Q: The target is a DUF2491 family protein from Pseudomonadota: MIGFLKALFGSDTPQEHVRRLTHPRDLRTGDIIKFGYLEQSDLSSTQFEVAQINTYLYGEMCYPELVLKDHAGNLIYMMVEEEDGEEYLALSKKIAKSDMNDVIGNDAMTRIMGRGVGTQLAIAHKPLGLESWMADSYTEVDDNVLGSFIKGDARYLSEEEVNRQEKFASHILEDRSYDYALEIEIYSSGEIELCATIYHDIDEIEEMWPSSTQH

The starting minibinder is: RRFDDDDDDDDDDDDREQEHYRFIGAFYYHFLEYVDEFPRSERREVREEYKEEFEEIAEKYRTDDPDLRDEAVDQADDFIERLAERAEEQ

The two are predicted to dock like this:
């Protein structure tokens, strides 16, 4: 309702406190993002609220992770990544623990944990709801890359906040077209997270709206 | 050996840390697989029952002592075998 009223009355609103959002890095908790037409039906023409922003650290580089929530409470994770000077979106869904072994069997995981890239993985059965988020086969392209995770938006980290980081190692597998990835994060606690990731151009974001509420 | 391929005494802390993650990744993933073979209502209790032993083995592998790391590998294999046998009995 409120977003609809803003659309009716609010282009160039006289409310002078409205933030201008021109890049996904401008988003804050409570802001709204809408994607254009995409193959994934749960993304296509769908609005999401930025429910939380987390921080990934790789060396000195800090990468925000936006937790996007739809009207039903389903979560999608978004990061802006760069390769060869080109920025793009990495959009991810977590694979439930009960589904992990259907995606990566024990023997395949052992091979992926071995040194080096190039491990091949064929997907026999895609988990429910991930059919358009996954390829039929993948090859390991990143081997055991060390990083850290901080819950919260810590673009300027204090020493205390850095001390609360959760350390992990990352493995990434990609399909032949480089449109899909499987991302494995192994935390020092032993906890493993597995994500199905898709890559899209930043211009697939159709519109972003700043929140009218306090964060 | 699927968990150990280093010159242990000559390499620095980064190589050790990376090998630890490789060990934990393989070990914990096998652990999760066999827990999932239990009825859903029992999975938390099984995981909690084995949690302390898992953590002890993982911590043993974190050491710089190559004999203790070899022992941790043997203990991880034994842990998984025992868990798998228990899961089969369900």
């Amino acid at each position: 309702m409120i977003g609809f009223l803003k659309a009716l009355f609010g282009s160039d609103t006289p409310q002078e406190h409205v933030r201008r959002l021109t890049h996904p890095r401008d988003l804050r908790t409570g802001d709204i993002i809408k994607f254009g037409y995409l193959e994934q039906s749960d993304l296509s023409s769908t609005q999401f609220e930025v429910a939380q922003i987390n921080t990934y650290l790789y060396g000195e580089m800090c990468y925000p992770e936006l937790v996007l929530k739809d009207h039903a409470g389903n979560l999608i994770y978004m990061m802006v990544e760069e390769e060869d000077g080109e920025e793009y979106l990495a959009l991810s869904k977590k694979i439930a623990k009960s589904d992990m072994n259907d995606v990566i069997g024990n023997d395949a995981m052992t091979r992926i944990m071995g040194r080096g890239v190039g491990t091949q993985l064929a997907i026999a059965h895609k988990p429910l709801g991930l059919e358009s988020w996954m390829a039929d086969s993948y090859t390991e392209v990143d081997d055991n890359v060390l990083g850290s995770f901080i819950k919260g938006d810590a673009r300027y980290l204090s020493e205390e906040e850095v001390n609360r980081q959760e350390k992990f190692a990352s493995h990434i597998l990609e399909d032949r077209s480089y449109d899909y990835a499987l991302e494995i994060e192994i935390y020092s606690s032993g906890e493993i997270e597995l994500c199905a990731t898709i890559y899209h151009d930043i211009d697939e974001i159709e519109e972003m709206w700043p929140s009218s509420t306090q964060h | 050996r699927r968990f150990d391929d280093d010159d242990d005494d000559d390499d620095d802390d980064d190589d050790r840390e990376q090998e630890h993650y490789r060990f934990i990744g393989a070990f914990y993933y096998h652990f999760l697989e066999y827990v999932d073979e239990f009825p859903r209502s029992e999975r938390r209790e099984v995981r909690e029952e084995y949690k302390e032993e898992f953590e002890e083995i993982a911590e043993k592998y974190r050491t710089d002592d190559p004999d203790l790391r070899d022992e941790a590998v043997d203990q991880a294999d034994d842990f998984i075998e025992r868990l798998a046998e228990r899961a089969e009995e369900q």

All structures and outcomes here are computed predictions, not experimental measurements. What does the binder mutation Y21L do?

A: It underperforms in silico against the starting design, which remains the template, the best design so far. In binder helix 1, Y21 nestles among target residues including L146, F168, A169 and I186, and hydrogen-bonds to the backbone of K167 and F168. The leucine variant cannot be placed reliably, suggesting that the ring and hydroxyl help anchor this pose.

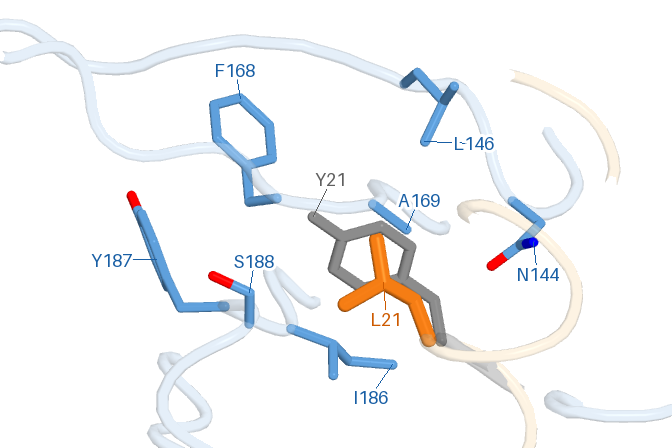
Y21L, with the old side chain gray, the new one orange, and target residues including L146, F168 and I186 blue. Here and below, any dashes link polar atoms that lie close in one sampled model; a bond that most other predictions lack is treated as absent in the text.

Q: What about F3Y?

A: Predicted affinity is essentially unchanged. F3, in a binder loop, has no consistent partner, while tyrosine reaches target V145. That contact brings no evident benefit, so F3 stays.

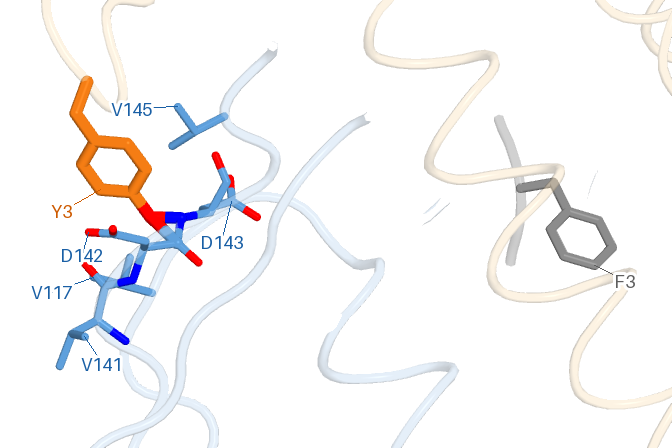
F3Y near target V117, D143 and V145, with the old binder laid onto the new pose.

Q: How does R22N fare?

A: The modelled interaction gets weaker. From helix 1, R22 forms a salt bridge with target D143 and hydrogen-bonds to the backbone of M113 and G114. The variant docks differently, with asparagine only grazing target G190 and E191. It probably lacks the reach and charge to maintain arginine's network.

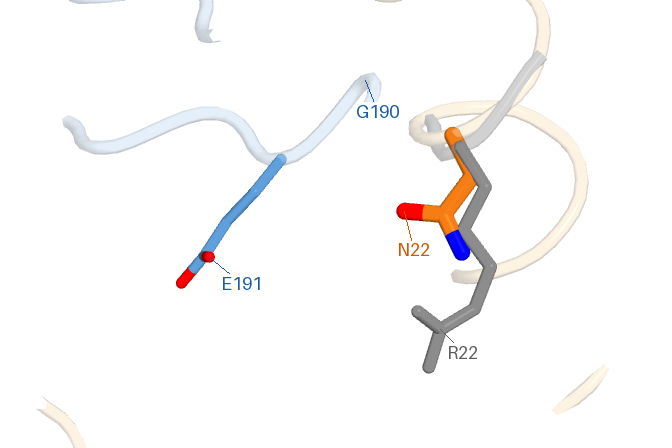
R22N near target G190 and E191, with the old binder laid onto the new pose.

Q: And E17Q/Q18L?

A: This pair is inferior by the score. In the template, both helix 1 residues rest against target L146, and the backbone of Q18 hydrogen-bonds to target N144. The variant sits differently, with Q17 bonding to target N101 and L18 meeting target K97. Neither mutation can be blamed individually.

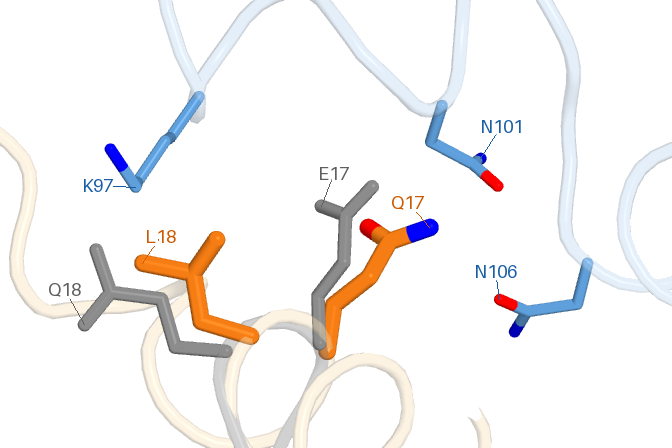
E17Q/Q18L near target K97, N101 and N106, with the old binder laid onto the new pose.

Q: What happens with E19D/R22V?

A: Predicted affinity decreases, and no dependable pose emerges. In the template, these helix 1 positions form salt bridges, E19 with target R115 and R22 with target D143. Shortening the acid and removing the positive charge could disturb both pairings.

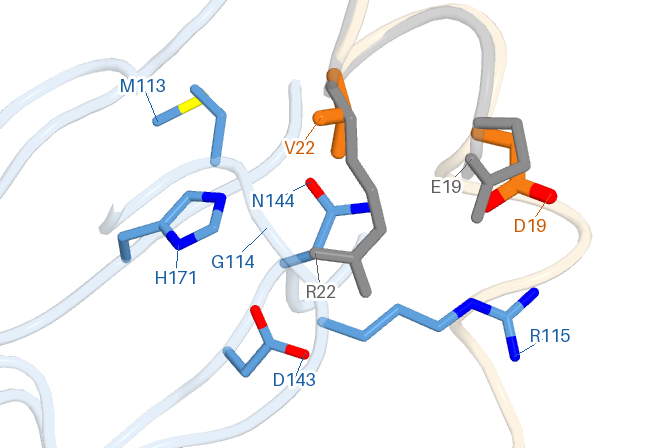
E19D/R22V laid onto the template's pose, near target M113, R115 and D143.

Q: What does R62L do?

A: It is level with the template by the score and is not kept. Neither residue at this helix 2 position steadily contacts the target. The pose shifts, separating binder Y28 from target E191 and binder E33 from target N101, at no apparent net cost.

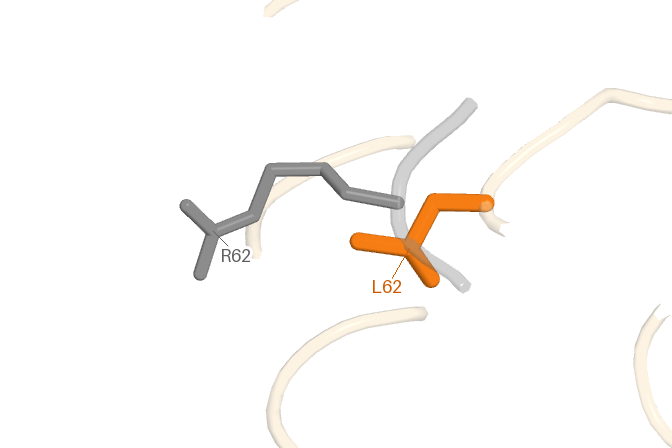
R62L, with the old binder laid onto the new pose and no target residue close enough to draw.

Q: How about H30T?

A: The modelled interaction is about as strong as before, so H30 stays. On helix 1, histidine leans against target N106, whereas threonine hydrogen-bonds to it. Binder A26 loses contact with target M113, and binder E33 with target N101, perhaps offsetting the new bond.

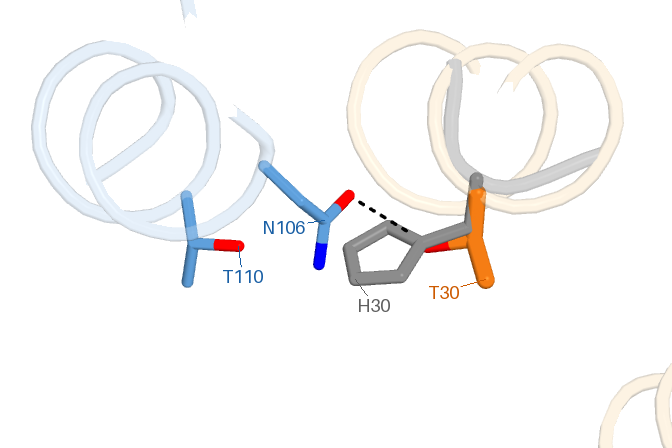
H30T beside target N106 and T110.

Q: And Y34T?

A: It performs much like the template in silico and is not adopted. Although position 34 is on helix 1, neither side chain engages the target consistently, which may explain why the ring is dispensable.

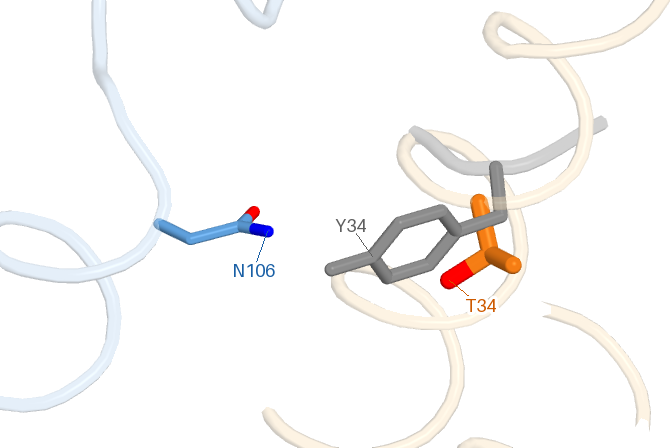
Y34T with target N106.

Q: What comes of Y21I/Y29F?

A: Predicted affinity holds about steady, and the template is retained. The pose is different, however, with these helix 1 positions roughly trading sites. Binder I21 meets target N106 and I192, formerly neighbors of binder Y29, while F29 takes over Y21's contacts with target K167, F168, Y187 and S188. The tie therefore does not show that the original pose tolerates losing either tyrosine.

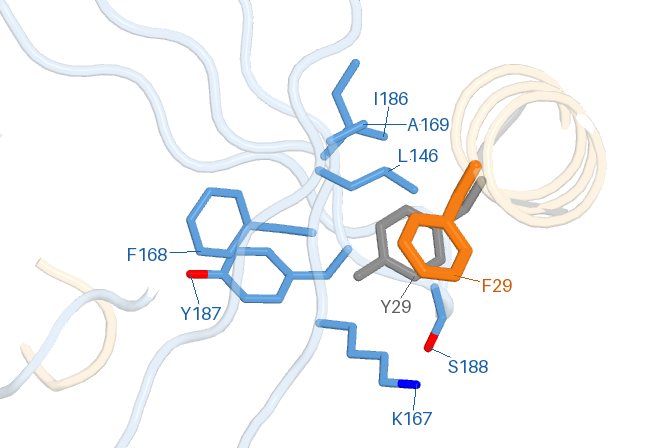
Y29F near target K167, F168 and Y187, with the old binder laid onto the new pose.

Q: What about Y21R/Y28R?

A: It is predicted to destabilize the complex severely, and its placement is uncertain. In the template, Y21 occupies the largely hydrophobic patch around target L146 and I186, while Y28, two helical turns along, lies over target G190, E191 and I192 and hydrogen-bonds to E191. Burying a charge at position 21 is plausibly costly, though the two effects cannot be separated.

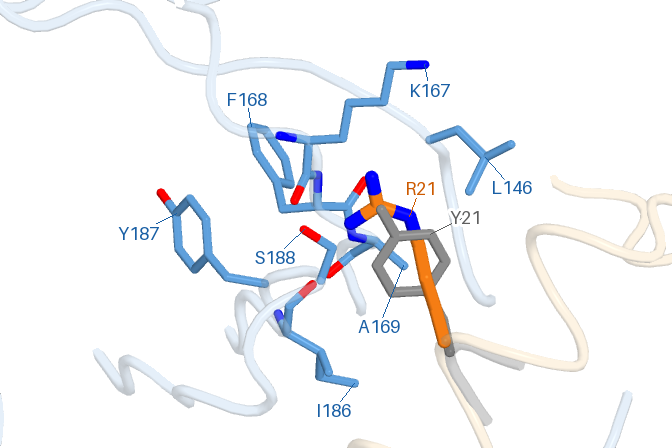
Y21R laid onto the template's pose, among target L146, F168 and I186.

Q: How does E33N do?

A: It outperforms the template in silico by a wide margin and replaces it. Glutamate at this helix 1 position merely rests against target N101 and N106, but asparagine hydrogen-bonds to both. Its neutral amide can donate as well as accept hydrogen bonds, which likely suits those two target amides.

Elsewhere, binder H20 and R62 gain hydrogen bonds to the backbone of target S188, and binder H30 to that of target N106. Binder I24 loses contact with target I186, and binder Y28 gives up target I192 and its bond to E191, so the gain may reflect a broader adjustment.

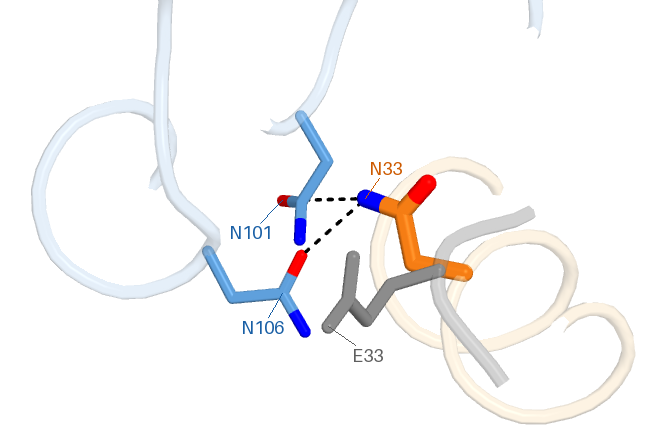
E33N beside target N101 and N106.

Q: What does G25F/Y29N do to this template?

A: Predicted affinity decreases sharply, leaving no trustworthy pose. Binder G25 lies where helix 1 skims target I186, G190 and I192, so phenylalanine may not fit. Binder Y29 contacts target M100, I104, M109 and I192 and bonds to the backbone of M100 and I104, a combination that asparagine is probably too small to reproduce. Either mutation could be responsible.

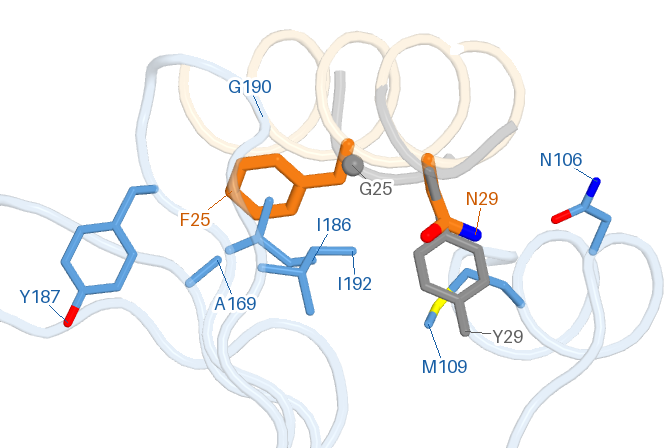
G25F/Y29N laid onto the template's pose, near target M109, I186 and I192.

Q: And F3V/E17D?

A: The variant underperforms in silico. Loop position 3 has no stable partner before or after, while E17 on helix 1 brushes target L146 and K167, a contact the shorter aspartate lacks. Binder Q18 and R62 also lose hydrogen bonds to the target backbone at N144 and S188, respectively. These indirect losses may contribute, but neither mutation is isolated.

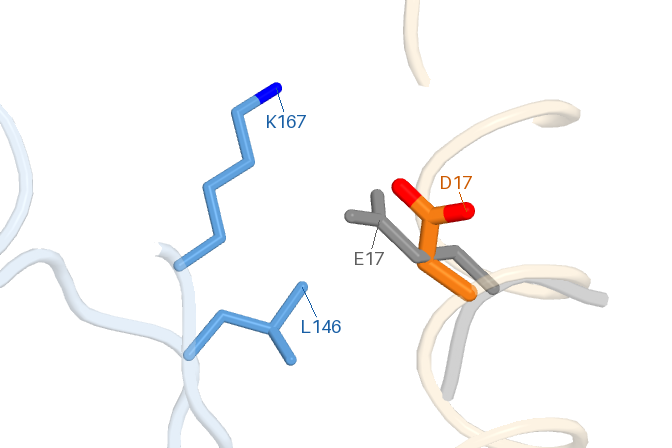
E17D near target L146 and K167.

Q: What is the effect of L32S?

A: The modelled interaction gets stronger, and L32S joins E33N in the template. The contacts do not explain why: neither residue at this helix 1 position steadily touches the target in this comparison, and binder H20 and R62 lose their bonds to the backbone of target S188.

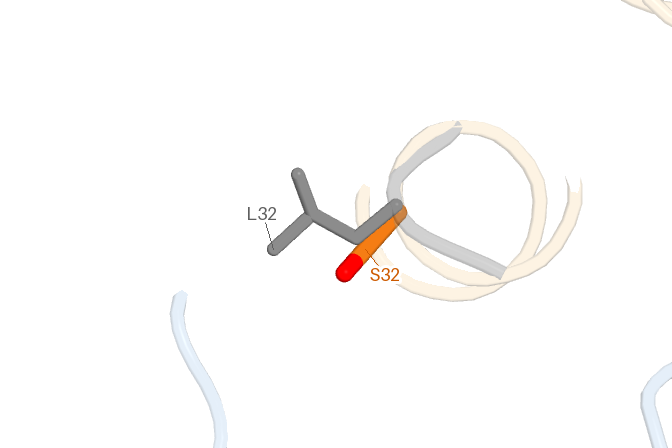
L32S, with no target residue close enough to draw.

Q: How about D14E/Y28H?

A: It is superior by the score, and both mutations enter the template. Binder loop residue D14 has no regular partner, but glutamate, one carbon longer, forms a salt bridge with target R115, despite approaching the negative D143. On helix 1, H28 preserves tyrosine's contacts with target G190 and E191. Binder R22 no longer rests against target M113, and binder R47 nears the like-charged target K97. The new salt bridge is a plausible source of the gain, but neither mutation is tested alone.

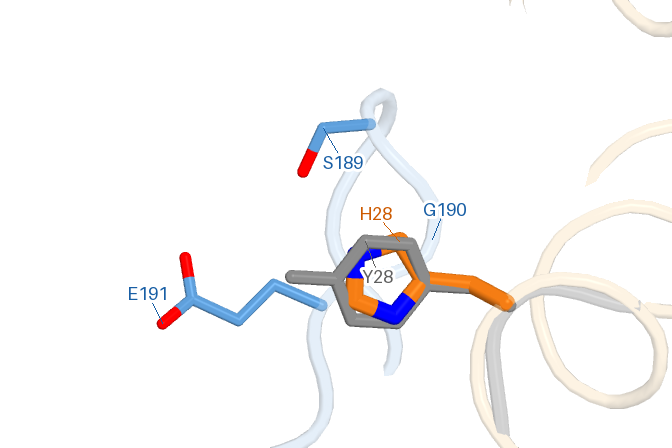
Y28H beside target S189, G190 and E191.

Q: What happens with D6W/Y29W?

A: The pair is predicted to destabilize the complex and is not kept. In the binder loop, W6 trades aspartate's hydrogen bond to the backbone of target R115 for contacts with T110, M113 and G114. Binder W29 still occupies the hydrophobic site, but of tyrosine's bonds to the target backbone at M100, N101 and I104, it retains only the one to I104. Extra bulk may not compensate for the lost hydrogen bonds.

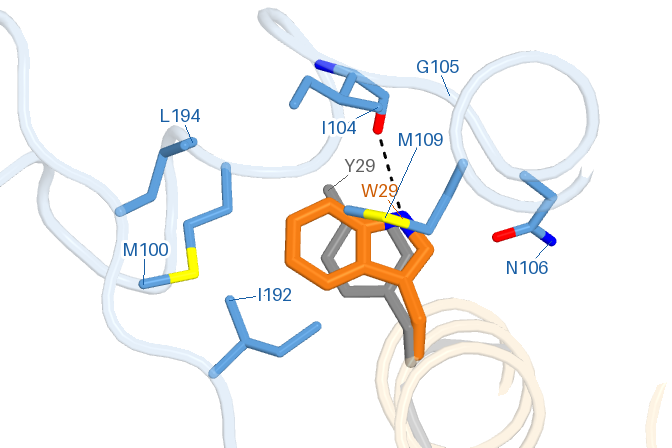
Y29W among target M100, I104, M109 and I192.

Q: Which design is best overall?

A: The D14E/Y28H/L32S/E33N variant, which far outperforms the start in silico and has a confidently predicted interface. Its sequence is: RRFDDDDDDDDDDEDREQEHYRFIGAFHYHFSNYVDEFPRSERREVREEYKEEFEEIAEKYRTDDPDLRDEAVDQADDFIERLAERAEEQ

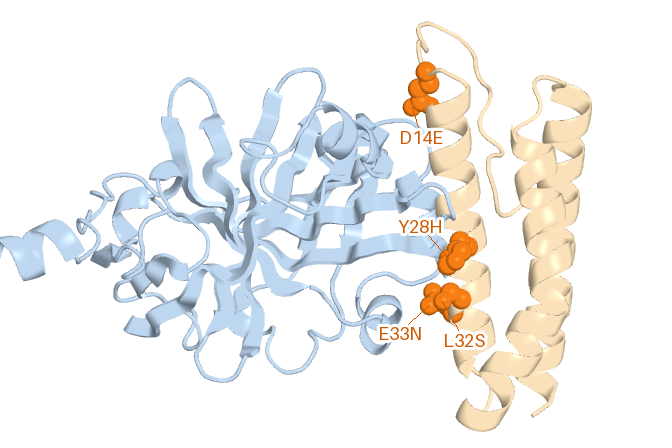
The final complex, with the target pale blue, the binder pale orange and the mutated side chains as orange spheres.

Q: What does this target want from a binder?

A: The predictions favor a helix anchored by two tyrosines that combine hydrophobic contact with hydrogen bonds to the target backbone: Y21 near target L146, F168 and I186, and Y29 near target M100, M109 and I192. They also favor long, charged side chains, with binder R22 pairing with target D143, and binder E14 and E19 with target R115.

The clearest gain comes from a neutral amide at binder position 33, facing target N101 and N106. Serine is preferred over leucine at 32. In the final model it hydrogen-bonds to target K97, although that bond is not evident when the mutation first appears.

The predictions argue against shortening R22 or replacing the anchor tyrosines, since such variants either underperform or dock differently. Bulk at binder position 25 and a shorter acid at 17 also look risky, though that evidence comes only from paired mutations.